Researcher: An alanine ringed by glutamates sits on a helix of our target, a dTTP/UTP pyrophosphatase, facing a 64-residue minibinder.

The target sequence is MVTIWLGSGRMLVLASASPRRAMLLEAEGFSFIRVEADVSEVLPQGISPESAVKGLALRKAQAGLNRWLNHGGSREDIILGADTIVVLNQQILGKPRDEEEAEAMLTALSGQTHYVYTGVALVNGAGRQECGAVCTAVFFRSLTHEEILEYIATGEPVDKAGAYGIQGLGGHLVDHYEGSLSNVIGLPMEYVKERLSVWGMGLGDIALHEVKDGLPSVKGST

The starting binder is MSRIERVLKEFIEKLEELGSSEEALRDAFREIFKEYKEKGLDKEMKDLAFFYFFFLNEIQAKNR

The two are predicted to dock like this:
Amino acid sequence: MVTIWLGSGRMLVLASASPRRAMLLEAEGFSFIRVEADVSEVLPQGISPESAVKGLALRKAQAGLNRWLNHGGSREDIILGADTIVVLNQQILGKPRDEEEAEAMLTALSGQTHYVYTGVALVNGAGRQECGAVCTAVFFRSLTHEEILEYIATGEPVDKAGAYGIQGLGGHLVDHYEGSLSNVIGLPMEYVKERLSVWGMGLGDIALHEVKDGLPSVKGST
Amino acid sequence: MSRIERVLKEFIEKLEELGSSEEALRDAFREIFKEYKEKGLDKEMKDLAFFYFFFLNEIQAKNR
Repeated sequence: MVTIWLGSGRMLVLASASPRRAMLLEAEGFSFIRVEADVSEVLPQGISPESAVKGLALRKAQAGLNRWLNHGGSREDIILGADTIVVLNQQILGKPRDEEEAEAMLTALSGQTHYVYTGVALVNGAGRQECGAVCTAVFFRSLTHEEILEYIATGEPVDKAGAYGIQGLGGHLVDHYEGSLSNVIGLPMEYVKERLSVWGMGLGDIALHEVKDGLPSVKGST
Repeated sequence: MSRIERVLKEFIEKLEELGSSEEALRDAFREIFKEYKEKGLDKEMKDLAFFYFFFLNEIQAKNR
């Protein structure tokens, strides 16, 4: 508990177990604490992908808030929740249960365009909350069956929606994308930085100021 | 009968044999997909994968 009181100003709390989301925040210069965000992922029938990820992101942020407050966190601390899905032909592709399901997913994705949605929610103990969603279109190359099996053998599909990771070896499966790359990795950092700035984030202010003022050539923005 | 209609019919017939559970859907998919893969039926494999995820999403939505 001493650690949460040594941070000056408000704390950023990531309500996610995803190591990729943590690495994205760290790479942008944010300091944060991680908390568990185990929630029901039950969704209403017929829910749109956008509403699904926003709803789940908010559930995770609220669960993280409750856990954080129970550990002595300040009601002014900012909780970030997120949820990411892969959508092909209006169907959500989850994480593969095994290599056969990974094969099915990659077979379906081959030569097609799919969409990665990430919901982002911010909440605090003073009752402030917001959520939004970011969508990136991803264009897969046409893959041979041999390429699919070779990729599965790397073990990289495990624990990834759509059975691939764009940041790793799975980047070779992608022809191109339209939108935020960090969104496909796990957290749309362009959106997150903007929203945290609106919430007055302290250490993020230094990073956001640098990006806003000193990096007109930021490659992700062109 | 078109390829996509034939694939759907084959999948439905297997599901009628095995049941409507998520486990039955998975078993039906695995059996047919293996056959298609052994025969080099790449287009049929894509059609089957589409139907598998369509039905999987339907079952999961109803069971939640």

How does the binder sit there?

Modeller: Its second and third helices lie against that target alanine, Ala104, and the nearby helix and loops. Every structure and outcome here is a prediction, and none draws on a binding measurement. Each round changes one binder residue in the template, meaning the best design so far.

Researcher: We begin with Phe54 to Ser. The phenylalanine rests against the target's Gln91. What happens?

Modeller: The modelled interaction is about as strong as before, so the template stays. Serine only grazes Gln91, and binder Arg30 gains a salt bridge to target Asp98. The ring's contact seems dispensable.

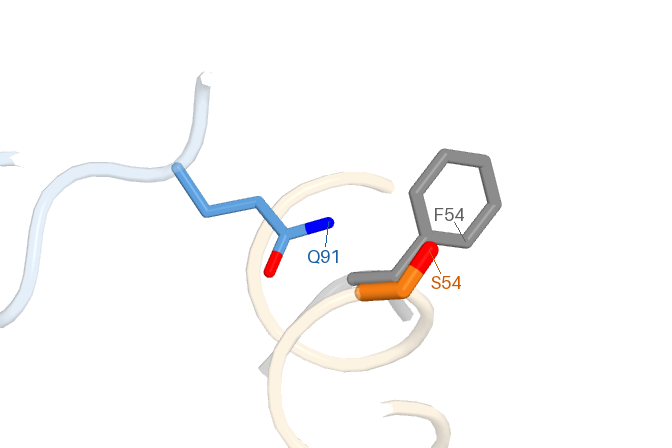
Phe54 to Ser beside target Gln91, with the old side chain gray, the new one orange and the target's residues blue. In every panel, a dashed line is a polar contact in that particular model; the discussion ignores those that don't recur across predictions.

Researcher: What about Ala61 to Ser, where the alanine has no steady contact with the target?

Modeller: Predicted binding is essentially unchanged, and the alanine is kept. Serine brushes the target's Gln45, probably too lightly for its hydroxyl to matter.

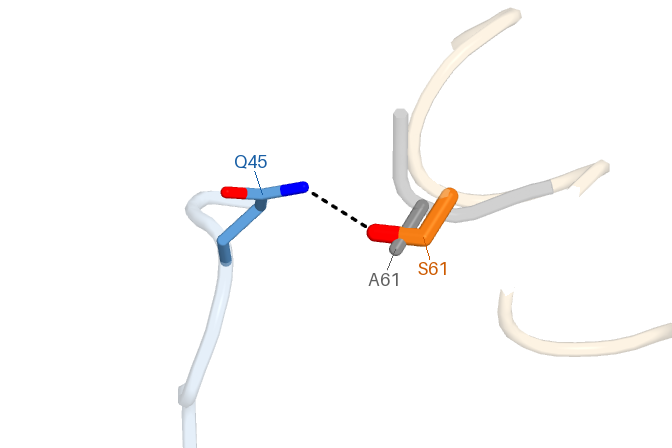
Ala61 to Ser, shown with target Gln45.

Researcher: Glu22 forms a salt bridge with the target's Arg97. How does Glu22 to Lys fare?

Modeller: It is predicted to impair binding and is dropped. No reliable placement emerges for the binder, so its new contacts are unknown. The likely trouble is that an attractive charge pair becomes two positive charges.

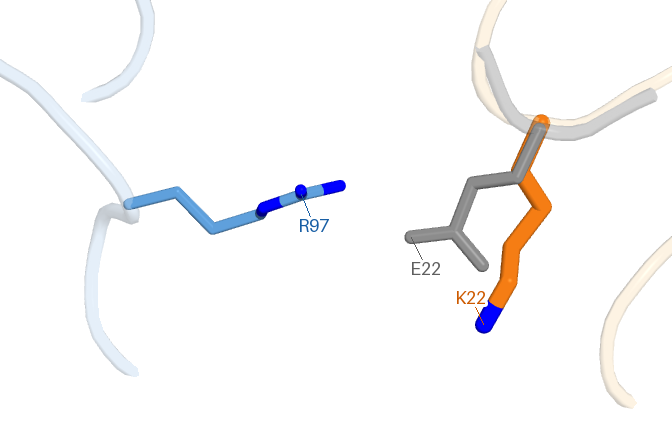
Glu22 to Lys, shown with target Arg97.

Researcher: Next is Phe53 to Arg. This ring in the third helix lies against the target's Leu93, Glu101, Ala104 and Met105.

Modeller: By the model, that variant is far less likely to bind, and Phe53 stays. The arrangement of the complex becomes uncertain. The ring covers a largely nonpolar patch, where burying arginine's charge would presumably be costly, even with Glu101 nearby.

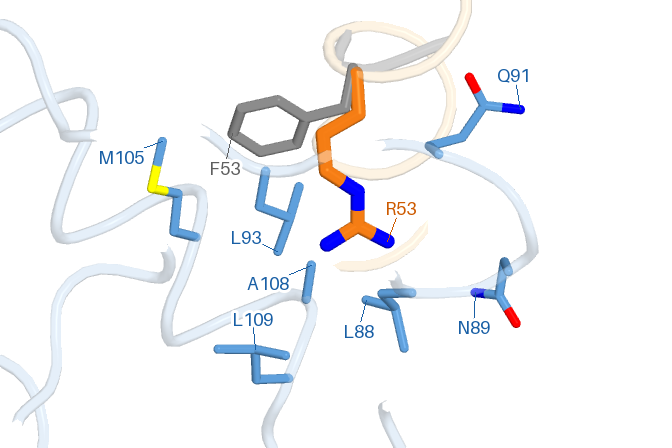
Phe53 to Arg laid onto the earlier design's pose, with target residues including Leu93, Met105 and Ala108.

Researcher: And Phe29 to Trp? The phenylalanine touches the target's Ala104 from the second helix.

Modeller: The modelled interaction gets weaker, so the template is unaltered. The binder has no dependable position on the target. Tryptophan is still aromatic, but its double ring may not fit the space phenylalanine occupies.

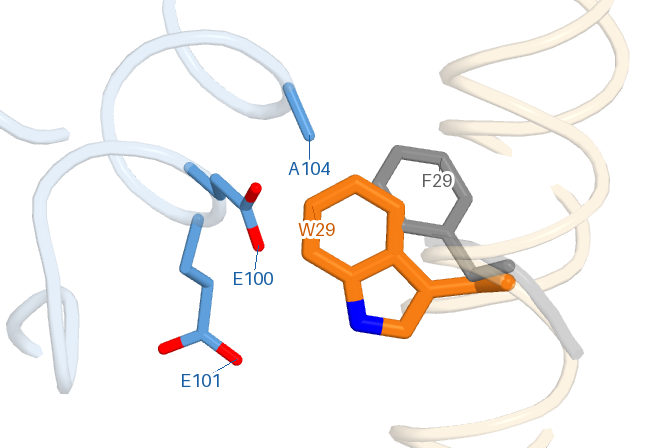
Phe29 to Trp, shown with target Glu100, Glu101 and Ala104.

Researcher: Arg26 makes a salt bridge to the target's Asp98 and lies against its Arg97, which has the same charge. What does Arg26 to Val do?

Modeller: It is predicted to improve binding, and Val26 enters the template. Valine touches Arg97 lightly, while binder Arg30 takes over the bridge to Asp98. Relief of repulsion from Arg97 is the likely benefit, since the same Arg30 bridge appeared with Ser54 and brought no net gain.

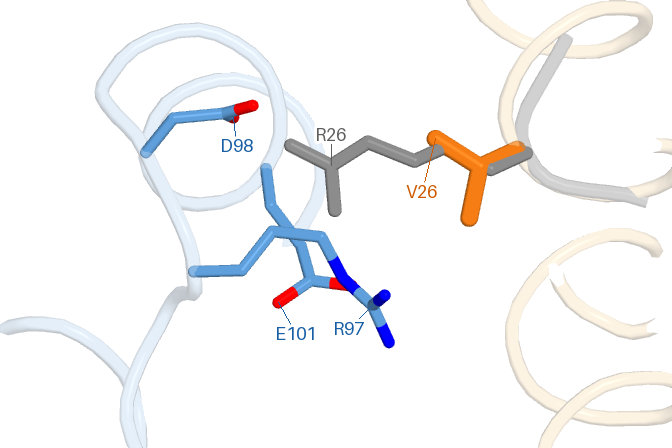
Arg26 to Val, shown with target Arg97, Asp98 and Glu101.

Researcher: Now take Arg30 to Glu. The arginine bridges to the target's Asp98 and Glu100, and also lies along Glu100.

Modeller: The modelled interaction gets much weaker, and Arg30 is retained. Glutamate still touches Glu100, but puts a negative charge close to both target acids. Trading two salt bridges for repulsion probably accounts for the loss.

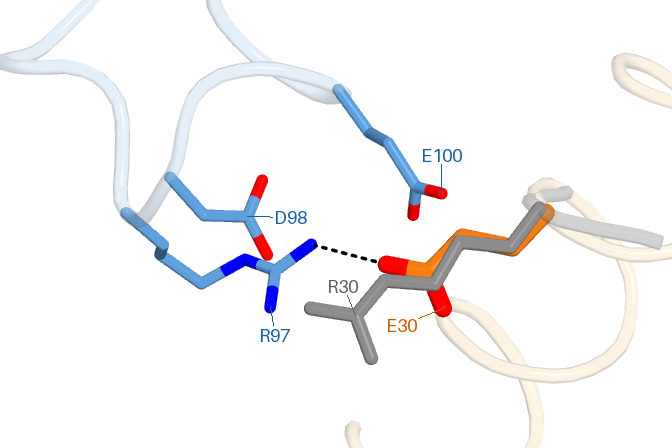
Arg30 to Glu, shown with target Arg97, Asp98 and Glu100.

Researcher: What of Phe29 to Val, replacing the ring next to the target's Ala104?

Modeller: This is predicted to impair binding severely and is set aside. The model cannot place the binder with confidence. Valine may leave a gap, and with tryptophan also losing ground, the position seems to need phenylalanine's size and shape.

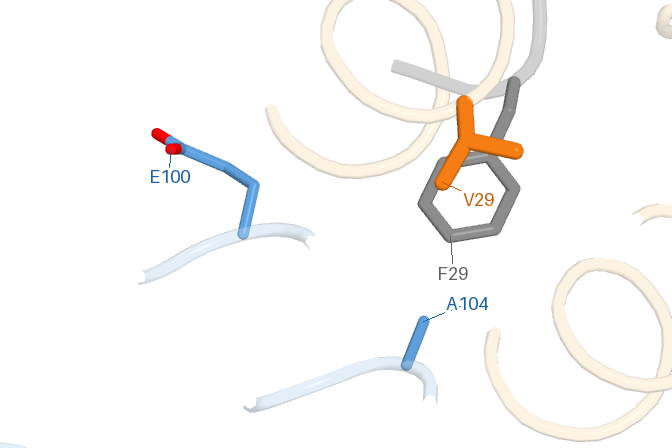
Phe29 to Val, shown with target Glu100 and Ala104.

Researcher: Ala49, in the third helix, just skims the target's Ala104 and Ala108. How does Ala49 to Val turn out?

Modeller: Binding becomes far less likely, by the model, so alanine remains. There is no trustworthy structure to inspect. A light contact need not mean spare room, and valine's two extra methyl groups may hold the helices apart.

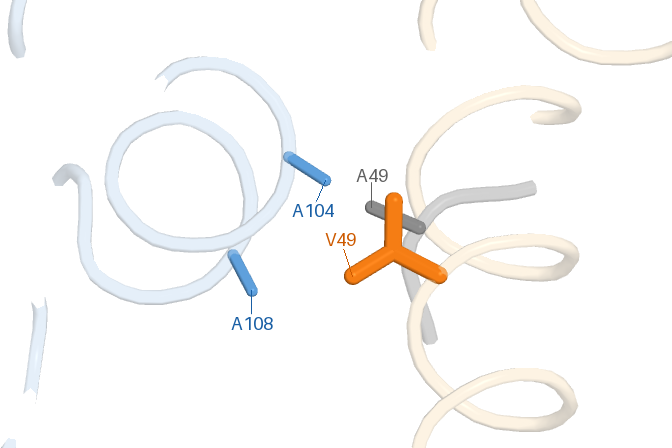
Ala49 to Val, shown with target Ala104 and Ala108.

Researcher: Then comes Lys34 to Arg. The lysine makes no lasting contact with the target.

Modeller: The modelled interaction gets stronger, and Arg34 joins Val26 in the template. Arginine lies against the target's Glu100 and forms a salt bridge with it, while binder Phe33 gains contact with target Ala104. The charge is the same, so arginine's longer reach and broad hydrogen-bonding tip probably make the difference.

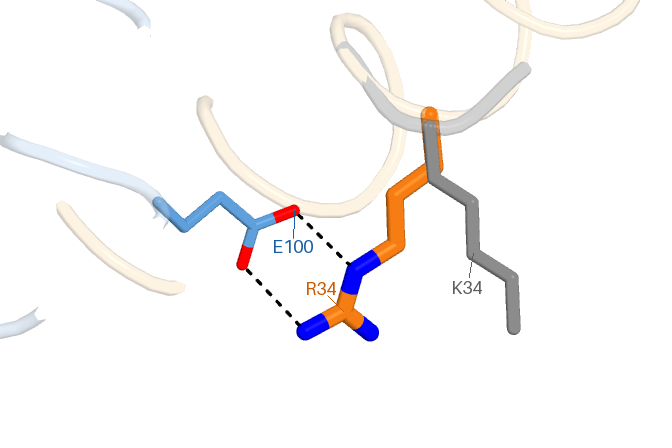
Lys34 to Arg, shown with target Glu100.

Researcher: Phe33 now leans on the target's Glu103 and Ala104. What follows from Phe33 to Trp?

Modeller: The variant is more likely to bind, by the model, and becomes the template. Tryptophan keeps both contacts, reaches the target's Thr107 and makes a hydrogen bond to Glu103. Its larger surface and ring NH, a donor that phenylalanine lacks, plausibly suit this partly polar spot.

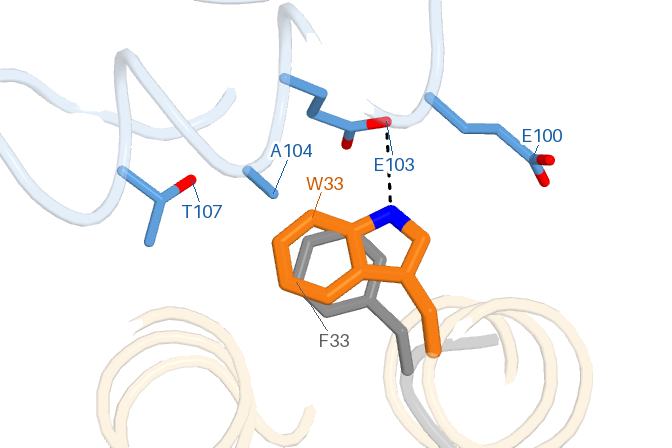
Phe33 to Trp, shown with target Glu100, Glu103, Ala104 and Thr107.

Researcher: Consider Tyr52 to Asn. The tyrosine lies against the target's Glu101 and hydrogen-bonds to it.

Modeller: Predicted binding is greatly impaired, and we keep tyrosine. Asparagine holds no steady target contact, and binder Val26 loses its contact with target Arg97. An amide can donate hydrogen bonds, but this one seems unable to replace the long ring and its hydroxyl.

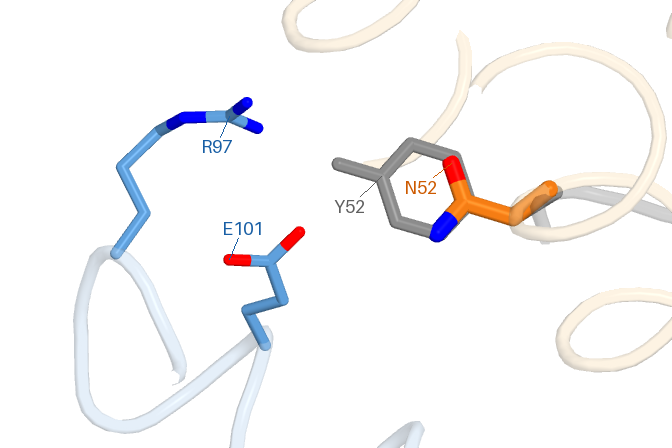
Tyr52 to Asn, shown with target Arg97 and Glu101.

Researcher: How about Lys62 to Arg, where the lysine only brushes the target's Gln45?

Modeller: The modelled interaction holds about level, and the template stands. Arginine makes the same faint contact. Unlike at position 34, it finds no acidic partner, which may be why the swap does so little.

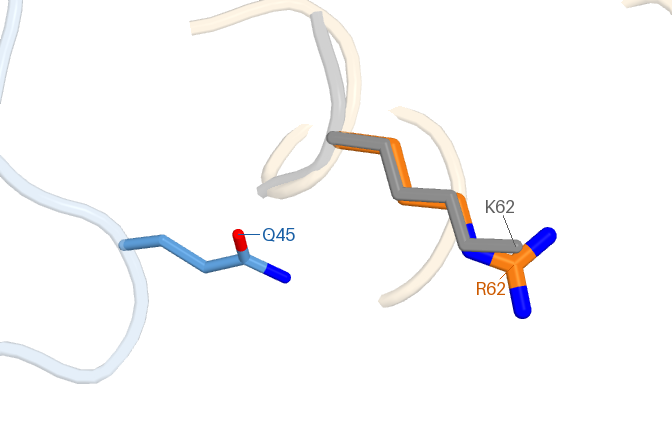
Lys62 to Arg, shown with target Gln45.

Researcher: In the current template, Ala49 sits against the target's Ala104. What happens with Ala49 to Ile?

Modeller: It is predicted to impair binding heavily and is not carried forward. The binder shifts, leaving isoleucine without a steady target contact. Binder Arg30 loses its bridge to target Glu100, and binder Trp33 loses both its hydrogen bond to Glu103 and its contact with Thr107. Extra bulk here appears to dislodge the wider interface.

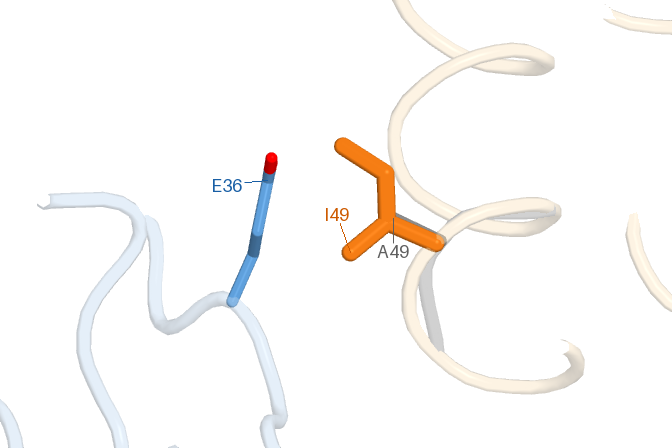
Ala49 to Ile with the old binder laid onto the new pose, shown with target Glu36.

Researcher: And Ala49 to Phe, at that same contact with the target's Ala104?

Modeller: The modelled interaction gets far weaker, so Ala49 stays. No convincing bound arrangement is found. Phenylalanine is not branched next to the backbone as valine and isoleucine are, so size is the likeliest problem shared by all three.

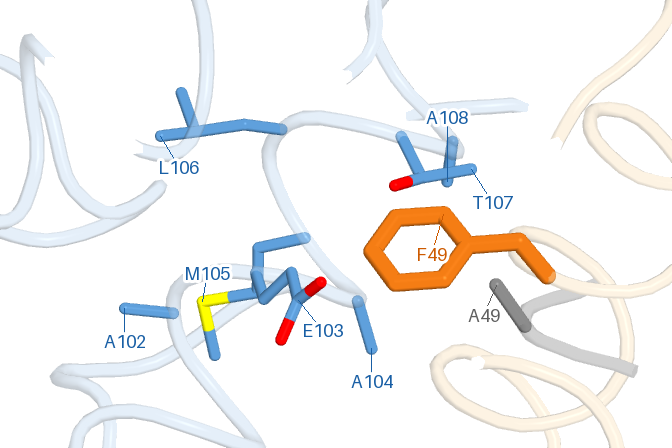
Ala49 to Phe laid onto the earlier design's pose, with target residues Ala102 through Ala108.

Researcher: What about Tyr52 to Gln, replacing the side chain that touches and hydrogen-bonds to the target's Glu101?

Modeller: By the model, this binder is much less likely to bind, and tyrosine is retained. Its position on the target is unresolved. Glutamine is longer than asparagine yet also falls far behind, suggesting that the rigid ring, or the way it positions the hydroxyl, matters.

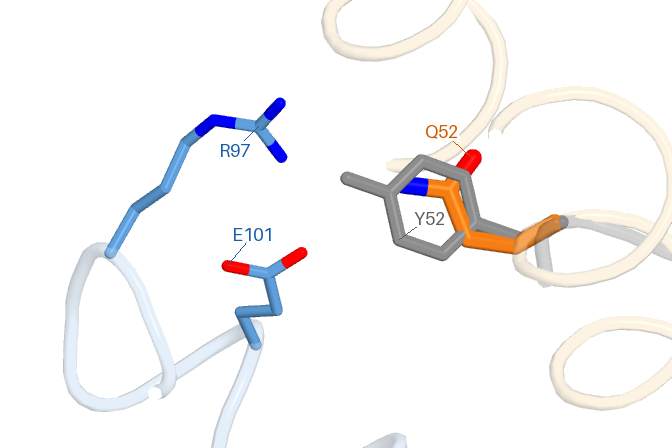
Tyr52 to Gln, shown with target Arg97 and Glu101.

Researcher: Which design comes out best overall?

Modeller: The one combining Arg26 to Val, Lys34 to Arg and Phe33 to Trp. Its modelled interaction is far stronger than the starting binder's, and its interface is predicted with confidence.

Its sequence is MSRIERVLKEFIEKLEELGSSEEALVDAFREIWREYKEKGLDKEMKDLAFFYFFFLNEIQAKNR

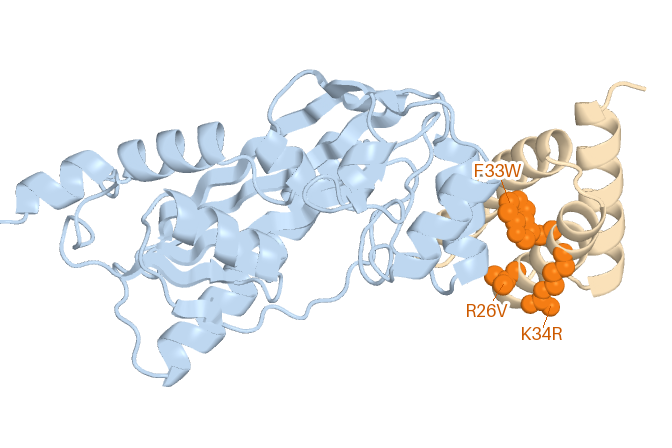
The whole final complex, with the target pale blue, the binder pale orange and the side chains that differ from the start as orange spheres.

Researcher: So what does this target want from a binder?

Modeller: The predictions favor a close nonpolar fit around the target's Ala104. On the binder, that means phenylalanine at 29 and 53 and a small alanine at 49. They also favor aromatic rings that can donate hydrogen bonds, with Trp33 meeting target Glu103 and Tyr52 meeting target Glu101.

Around this core, they favor complementary charges: binder Arg30 and Arg34 at the target's Asp98 and Glu100, and binder Glu22 with a neutral Val26 at its Arg97. Binder Lys37, Lys46, Asn57 and Arg64 also make contacts, but their importance is untested. Positions 54, 61 and 62 tolerate the changes tried.

The predictions argue against positive charge beside the target's Arg97 or negative charge beside its Asp98 and Glu100. On the binder, they disfavor added bulk at 49, resizing the ring at 29, a buried charge at 53 and an amide in place of Tyr52.